Q: A tryptophan sits amid this helical site on a DUF4913 domain-containing protein from Streptomycetaceae. How does the 72-residue minibinder meet it?
Target: MSPPERRARLRELRTWVEWLRHTAELHNEIPPCWYRHRWVREMLTALYLGWLRTYEGEKTPGRELAEAEWINTVHAFKPHMKLPACVSSHQEPPLPPPSNPAADEEWELYLATSADTTEAAKHPAEAEVRRMAAELDPPL
Starting binder: SFFRKDKEVYEELKRNQASAEEIREALKDPDTGAYLKFQFVRANLENSAFDSMSKEQMAQAVIAFIQEEGKR

Predicted starting complex, target first:
């Protein structure tokens, strides 16, 4: 995406976010500097695209359920968009801590043990794909 | 739902070919006005003049946009 296109997309999103903040009374949950915070910007982008899909098409069966699901997503995102440090003005978030070599070693150990199963020997392609999917996205 | 109300106002202004005065009245409502501005900006993404528009220039641009959309 070119810089002019990126600016245009941000202007579009910003005007919609201003409407959302007023309409849903989210002034305390969505700070004015939201666009300077990548995670908040990504969450608002997801809400916008979900809103377009839910509210801007022709009415279809199941729209009312999709509307409820979208509203539930707003509530689920609200505590993660709140930026208490930015109440009066934008505050740059602190830098992440340095990498931890022990954590890197634990990661490599996890990868090594995940690749070593006897089921892979029976159906290597299917077993490997299934095992990698489970390891990369484990059940909660 | 209340998330549909401003969209319904926008569609009604277009469908009824609302006058400039009617659209300006709708722009006075903070929620509706923000929605109409959003639709204008979305439809005119390639126009960088938004940054230099006064509040009145923006209102006139939104009014003209909605009236043109209502002719489709």
């Amino acid at each position: 995406m070119s810089p002019p296109e990126r600016r245009a997309r941000l202007r579009e999103l910003r005007t919609w976010v201003e409407w959302l903040r007023h309409t849903a009374e989210l002034h305390n949950e969505i700070p004015p500097c939201w666009y300077r915070h990548r995670w908040v910007r990504e969450m608002l982008t997801a809400l916008y695209l979900g809103w377009l899909r839910t509210y801007e098409g022709e009415k279809t069966p199941g729209r009312e359920l999709a509307e409820a699901e979208w509203i539930n997503t707003v509530h689920a995102f609200k505590p993660h968009m709140k930026l208490p440090a930015c109440v009066s003005s934008h505050q740059e978030p602190p830098l992440p801590p340095p990498s931890n070599p022990a954590a890197d070693e634990e990661w490599e150990l996890y990868l090594a043990t995940s690749a070593d199963t006897t089921e892979a020997a029976k159906h290597p392609a299917e077993a490997e794909v299934r095992r990698m999917a489970a390891e990369l996205d484990p059940p909660l | 739902s209340f998330f549909r109300k401003d969209k319904e106002v926008y569609e009604e202004l277009k469908r009824n070919q609302a006058s400039a005065e009617e659209i300006r009245e709708a722009l006075k409502d903070p929620d509706t006005g923000a929605y109409l501005k959003f639709q204008f900006v979305r439809a005119n993404l390639e126009n960088s003049a938004f940054d230099s528009m006064s509040k009145e220039q923006m209102a006139q641009a939104v009014i003209a946009f909605i009236q043109e959309e209502g002719k489709r």

A: Binder F3, D6, A34 and Y35 surround that tryptophan, W19. All structures and outcomes here are computed, not measured. Each mutant is built on and compared with the reference, the best design so far.

Q: Is F3W/R42K worth synthesizing for tighter binding?

A: No, it is predicted to bind worse. Binder F3 nestles among target W19, T23, A24, Y55, W70 and I71, while binder R42 forms salt bridges with target E12 and E56. The mutant cannot be placed reliably; tryptophan may overfill the pocket.

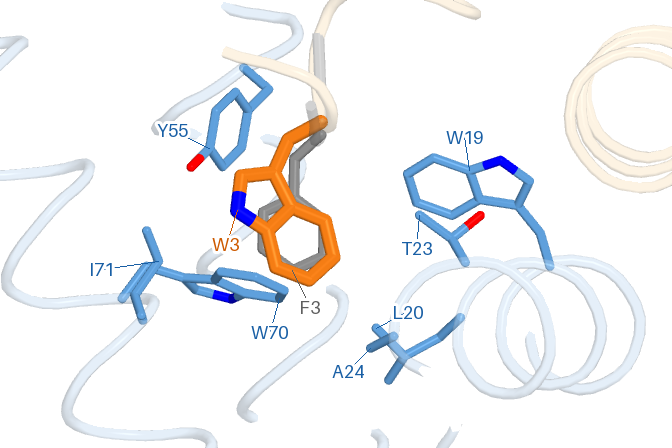
F3W near target W19, Y55 and W70, with the old side chain gray, the new orange and target residues blue. In every panel, a dashed line is a polar contact in that particular model; only those that persist from model to model count as bonds in the text.

Q: Does D31S push predicted affinity up or down?

A: Up, substantially, making this the reference. The aspartate touches only target H22; serine also reaches target T23 and hydrogen-bonds to it, and binder P30 gains contact with H22. A small, uncharged side chain seems to fit more closely.

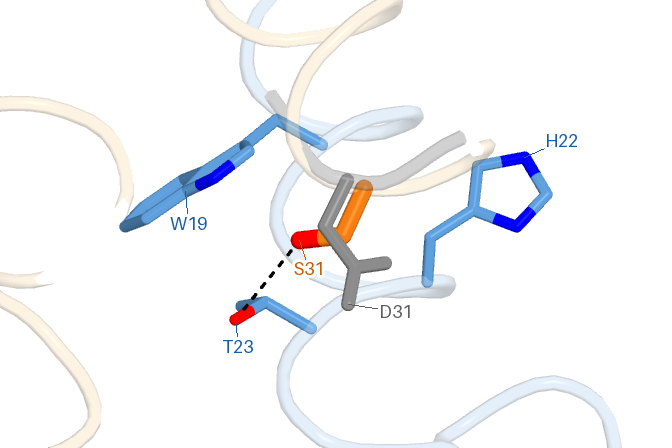
D31S beside target W19, H22 and T23.

Q: What does F2I/S48E do to modelled affinity?

A: Raises it, so both replacements stay. Binder position 48, previously without a steady partner, forms a salt bridge with target R7. That attraction may outweigh isoleucine's fainter contact with target T23 and binder R42's lost bridge to target E12.

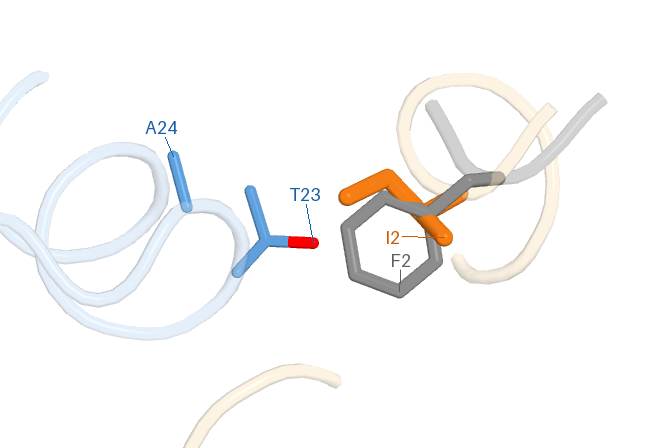
F2I beside target T23 and A24.

Q: Is Y35I/F38Q expected to bind worse than the reference?

A: Yes, far worse, with no dependable binding arrangement. In the reference, binder Y35 lies against target W19 and W51, and binder F38 against target T15, W16, Y48 and W51. Removing both rings probably strips away much of the hydrophobic packing.

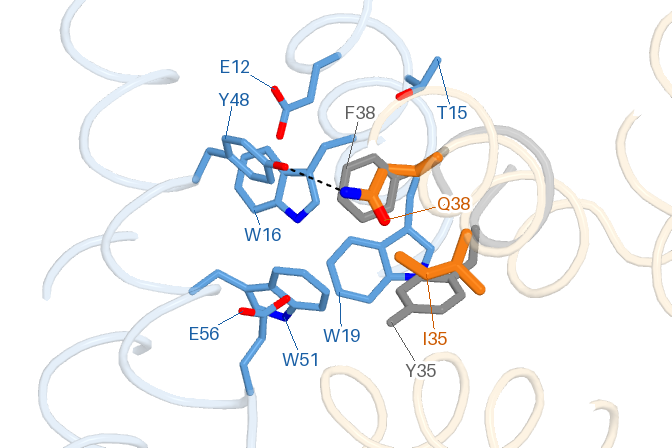
Y35I/F38Q among target W16, W19, Y48 and W51.

Q: Would R42V/L45R be worth making for higher affinity?

A: Probably not; predicted binding looks unchanged, so the reference stands. Valine still touches target E12 but loses the bridge to target E56. Binder position 45 trades packing against target A8 and E12 for a bridge to E12, perhaps compensating.

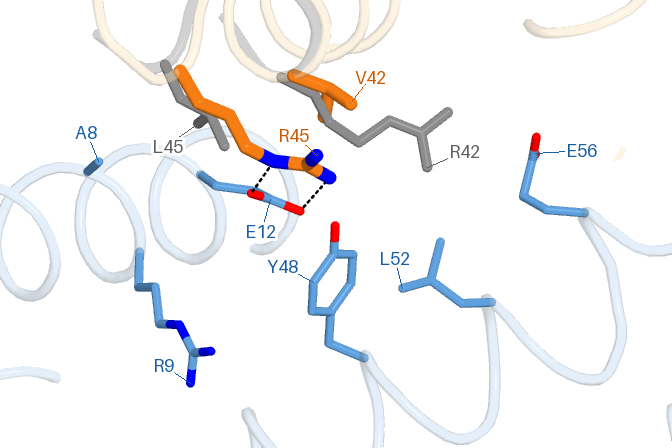
R42V/L45R near target A8, E12 and E56.

Q: Which way does Y35F/F50I move computed affinity?

A: Up, and both are carried forward. Binder position 35 still meets target W19 and W51, position 50 still meets target R11, and binder S31 loses contact with target H22. These contacts do not explain the gain.

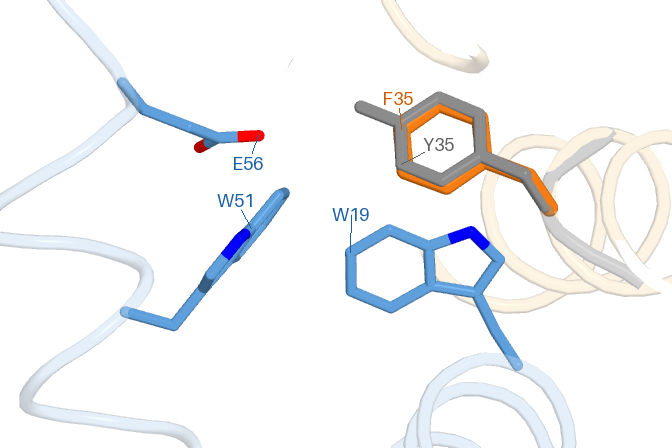
Y35F beside target W19, W51 and E56.

Q: Tell me what R42Y/I50Q does to affinity.

A: It lowers predicted affinity sharply, leaving no trustworthy placement. Tyrosine cannot reproduce arginine's salt bridge to target E56, and glutamine puts a polar group where isoleucine rests against target R11. Either could contribute.

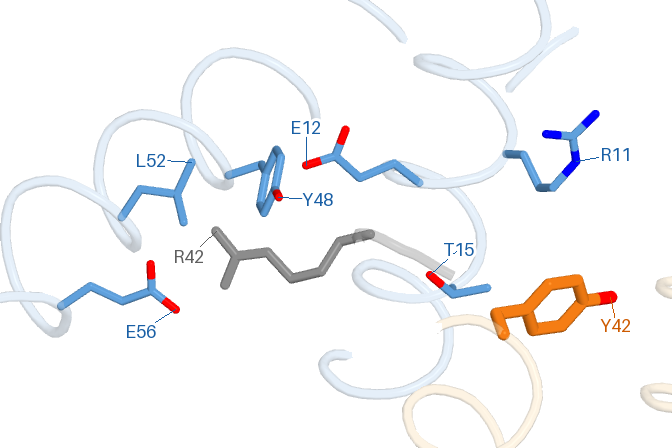
R42Y laid onto the earlier design's pose, near target E12, L52 and E56.

Q: Is the binder predicted to be worse after S31V/F35Y?

A: Yes, worse. Valine touches target H22 and T23 but lacks serine's hydrogen bond to T23, and binder P30 loses H22. Tyrosine keeps the ring contacts with target W19 and W51, so suspicion falls on valine, though it is not isolated.

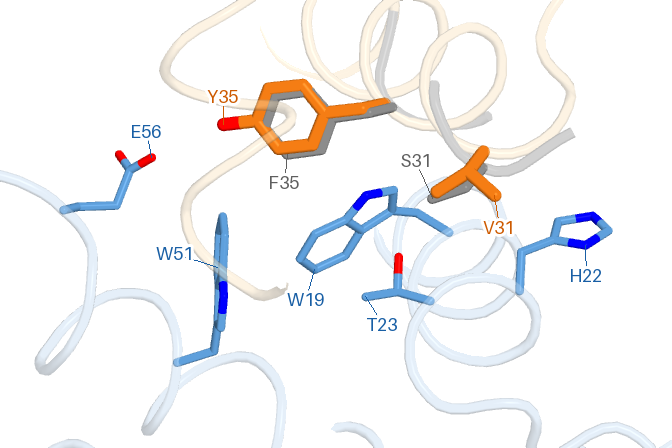
S31V/F35Y near target W19, H22, T23 and W51.

Q: Does K37H/D51I merit synthesis if I want tighter binding?

A: No, expect weaker binding. Isoleucine swaps a salt bridge with target R11 for simple packing, and binder I50 loses its contact there. Histidine eases a like-charge encounter with target R14 but only grazes target T15, which lysine lies against. The losses apparently dominate.

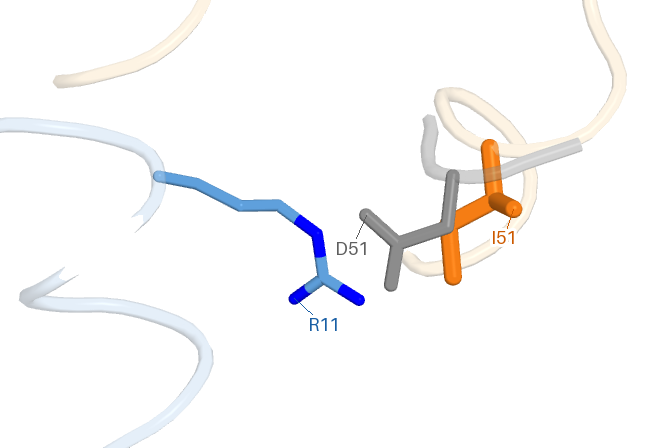
D51I beside target R11.

Q: Does F3T/D6L send predicted affinity up or down?

A: Far down, and the binder shifts. Threonine reaches target W51 and Y55, hydrogen-bonding to W51, but gives up most of phenylalanine's pocket. Leucine touches target W19 without aspartate's hydrogen bond, and binder R4 loses target Y55. Both the emptied pocket and the missing bond plausibly matter.

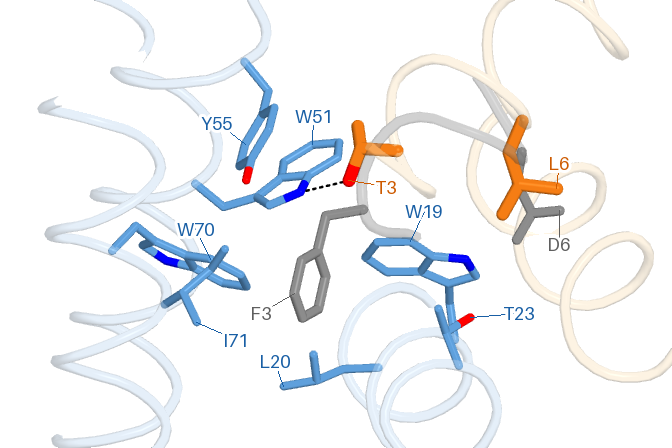
F3T/D6L among target W19, W51, Y55 and W70.

Q: What is R4Y/F35Y expected to do to affinity?

A: Leave it about unchanged, so neither is kept. Binder position 4 stays against target Y55, exchanges its salt bridge with target E67 for packing and a hydrogen bond, and sheds a like charge near target R63. These effects may cancel. Binder position 35 keeps its partners.

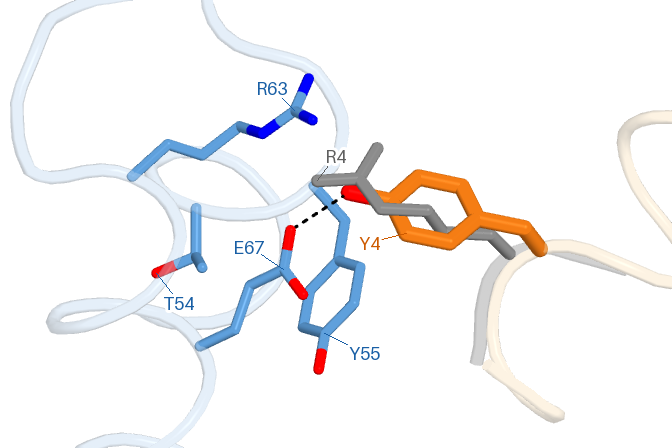
R4Y near target Y55, R63 and E67.

Q: Is R4Y/L45P a worse binder than the reference?

A: No, it is predicted to bind better and becomes the reference. Tyrosine makes the same exchange as before. In the binder's loop, proline only brushes target A8 and R11, whereas leucine rests on A8 and E12. Target R11 gains a bridge to binder E48 and packing with D51, but loses binder I50; binder S31 loses its hydrogen bond. Proline may help position the following helix.

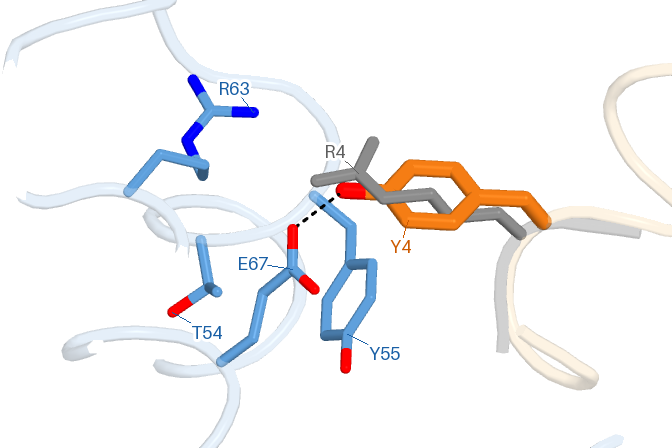
R4Y beside target T54, Y55, R63 and E67.

Q: Is F35Y alone worth making for tighter binding?

A: Probably not; modelled binding is about the same, and phenylalanine stays. Either ring covers target W19 and W51, so the hydroxyl appears to matter little.

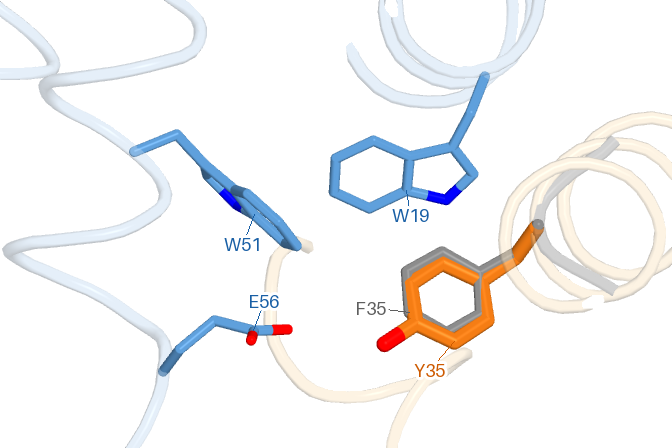
F35Y beside target W19, W51 and E56.

Q: Does F3Y/F38I move computed affinity up or down?

A: Far down, and the mutant finds no convincing fit. Tyrosine adds a hydroxyl to the largely hydrophobic pocket lined by target W19, W70 and I71, while isoleucine removes the ring lying against target W16, Y48 and W51. Either or both could be responsible.

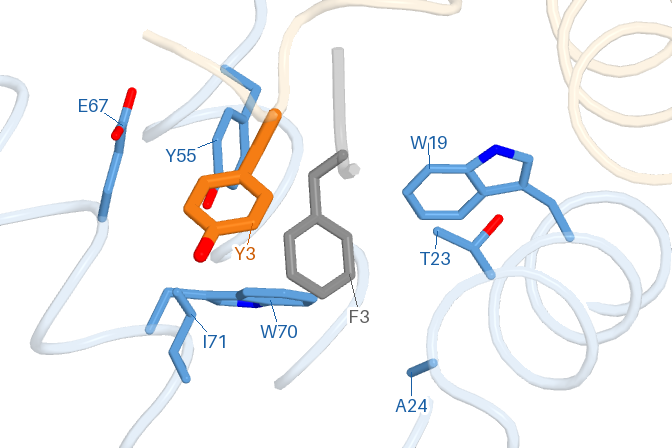
F3Y among target W19, Y55, W70 and I71.

Q: What does P30T do to predicted affinity?

A: Leaves it about unchanged, so proline remains. Both side chains touch target H22. Binder S31 regains its hydrogen bond to target T23 while binder Y4 lets go of target E67, possibly an even trade.

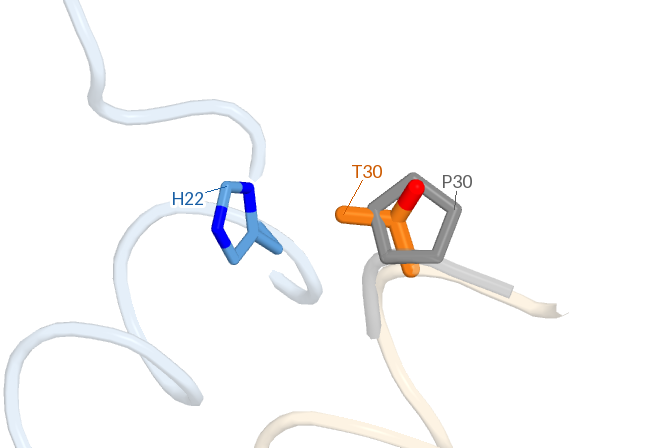
P30T beside target H22.

Q: Does Y4K/F38W bind worse than the reference?

A: No, it is expected to bind about the same, and neither replacement is kept. Lysine stays against target Y55 and meets target E67 through a salt bridge instead of tyrosine's packing and hydrogen bond. Tryptophan keeps phenylalanine's partners, adds target E12 and L52, and hydrogen-bonds to target Y48. Binder K7 loses its hydrogen bond to the backbone of Y55. The larger ring seems tolerated, without an evident net gain.

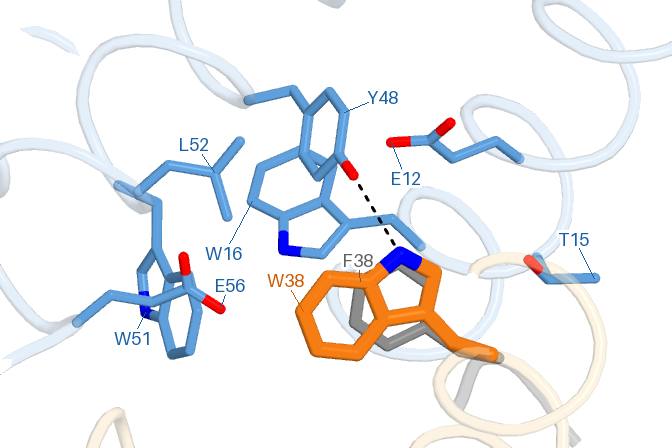
F38W among target W16, Y48, W51 and L52.

Q: Which design comes out best overall?

A: The one carrying F2I/R4Y/D31S/Y35F/L45P/S48E/F50I. It is predicted to bind far better than the start, with a confidently modelled interface.
Final binder: SIFYKDKEVYEELKRNQASAEEIREALKDPSTGAFLKFQFVRANPENEAIDSMSKEQMAQAVIAFIQEEGKR

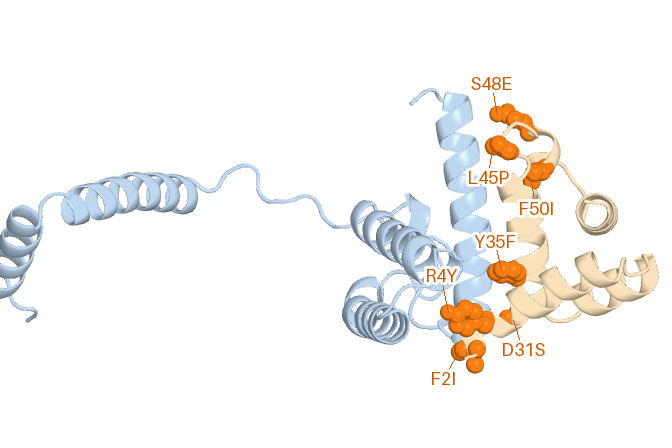
The final complex, with the target pale blue, the binder pale orange and side chains that differ from the start as orange spheres.

Q: What does this target want from a binder?

A: The predictions favor an aromatic core: phenylalanine at binder position 3, phenylalanine or tyrosine at 35, and phenylalanine or tryptophan at 38, packed among the target's own rings. Around it, they favor a small, uncharged serine at 31 beside target H22 and T23, and retain binder D6's hydrogen bond to target W19.

At the edge, they favor complementary charges: acidic side chains at binder positions 48 and 51 facing target R7 and R11, and arginine at 42 near target E12 and E56, though arginine at 45 may stand in for it. Binder position 4 accepts tyrosine, arginine or lysine against target Y55 and E67, and proline at 45 does well alongside that tyrosine.

They disfavor stripping the core rings, enlarging position 3, returning to aspartate at 31, or dropping salt bridges without compensation. Most of this rests on paired replacements, so each residue's share remains an inference.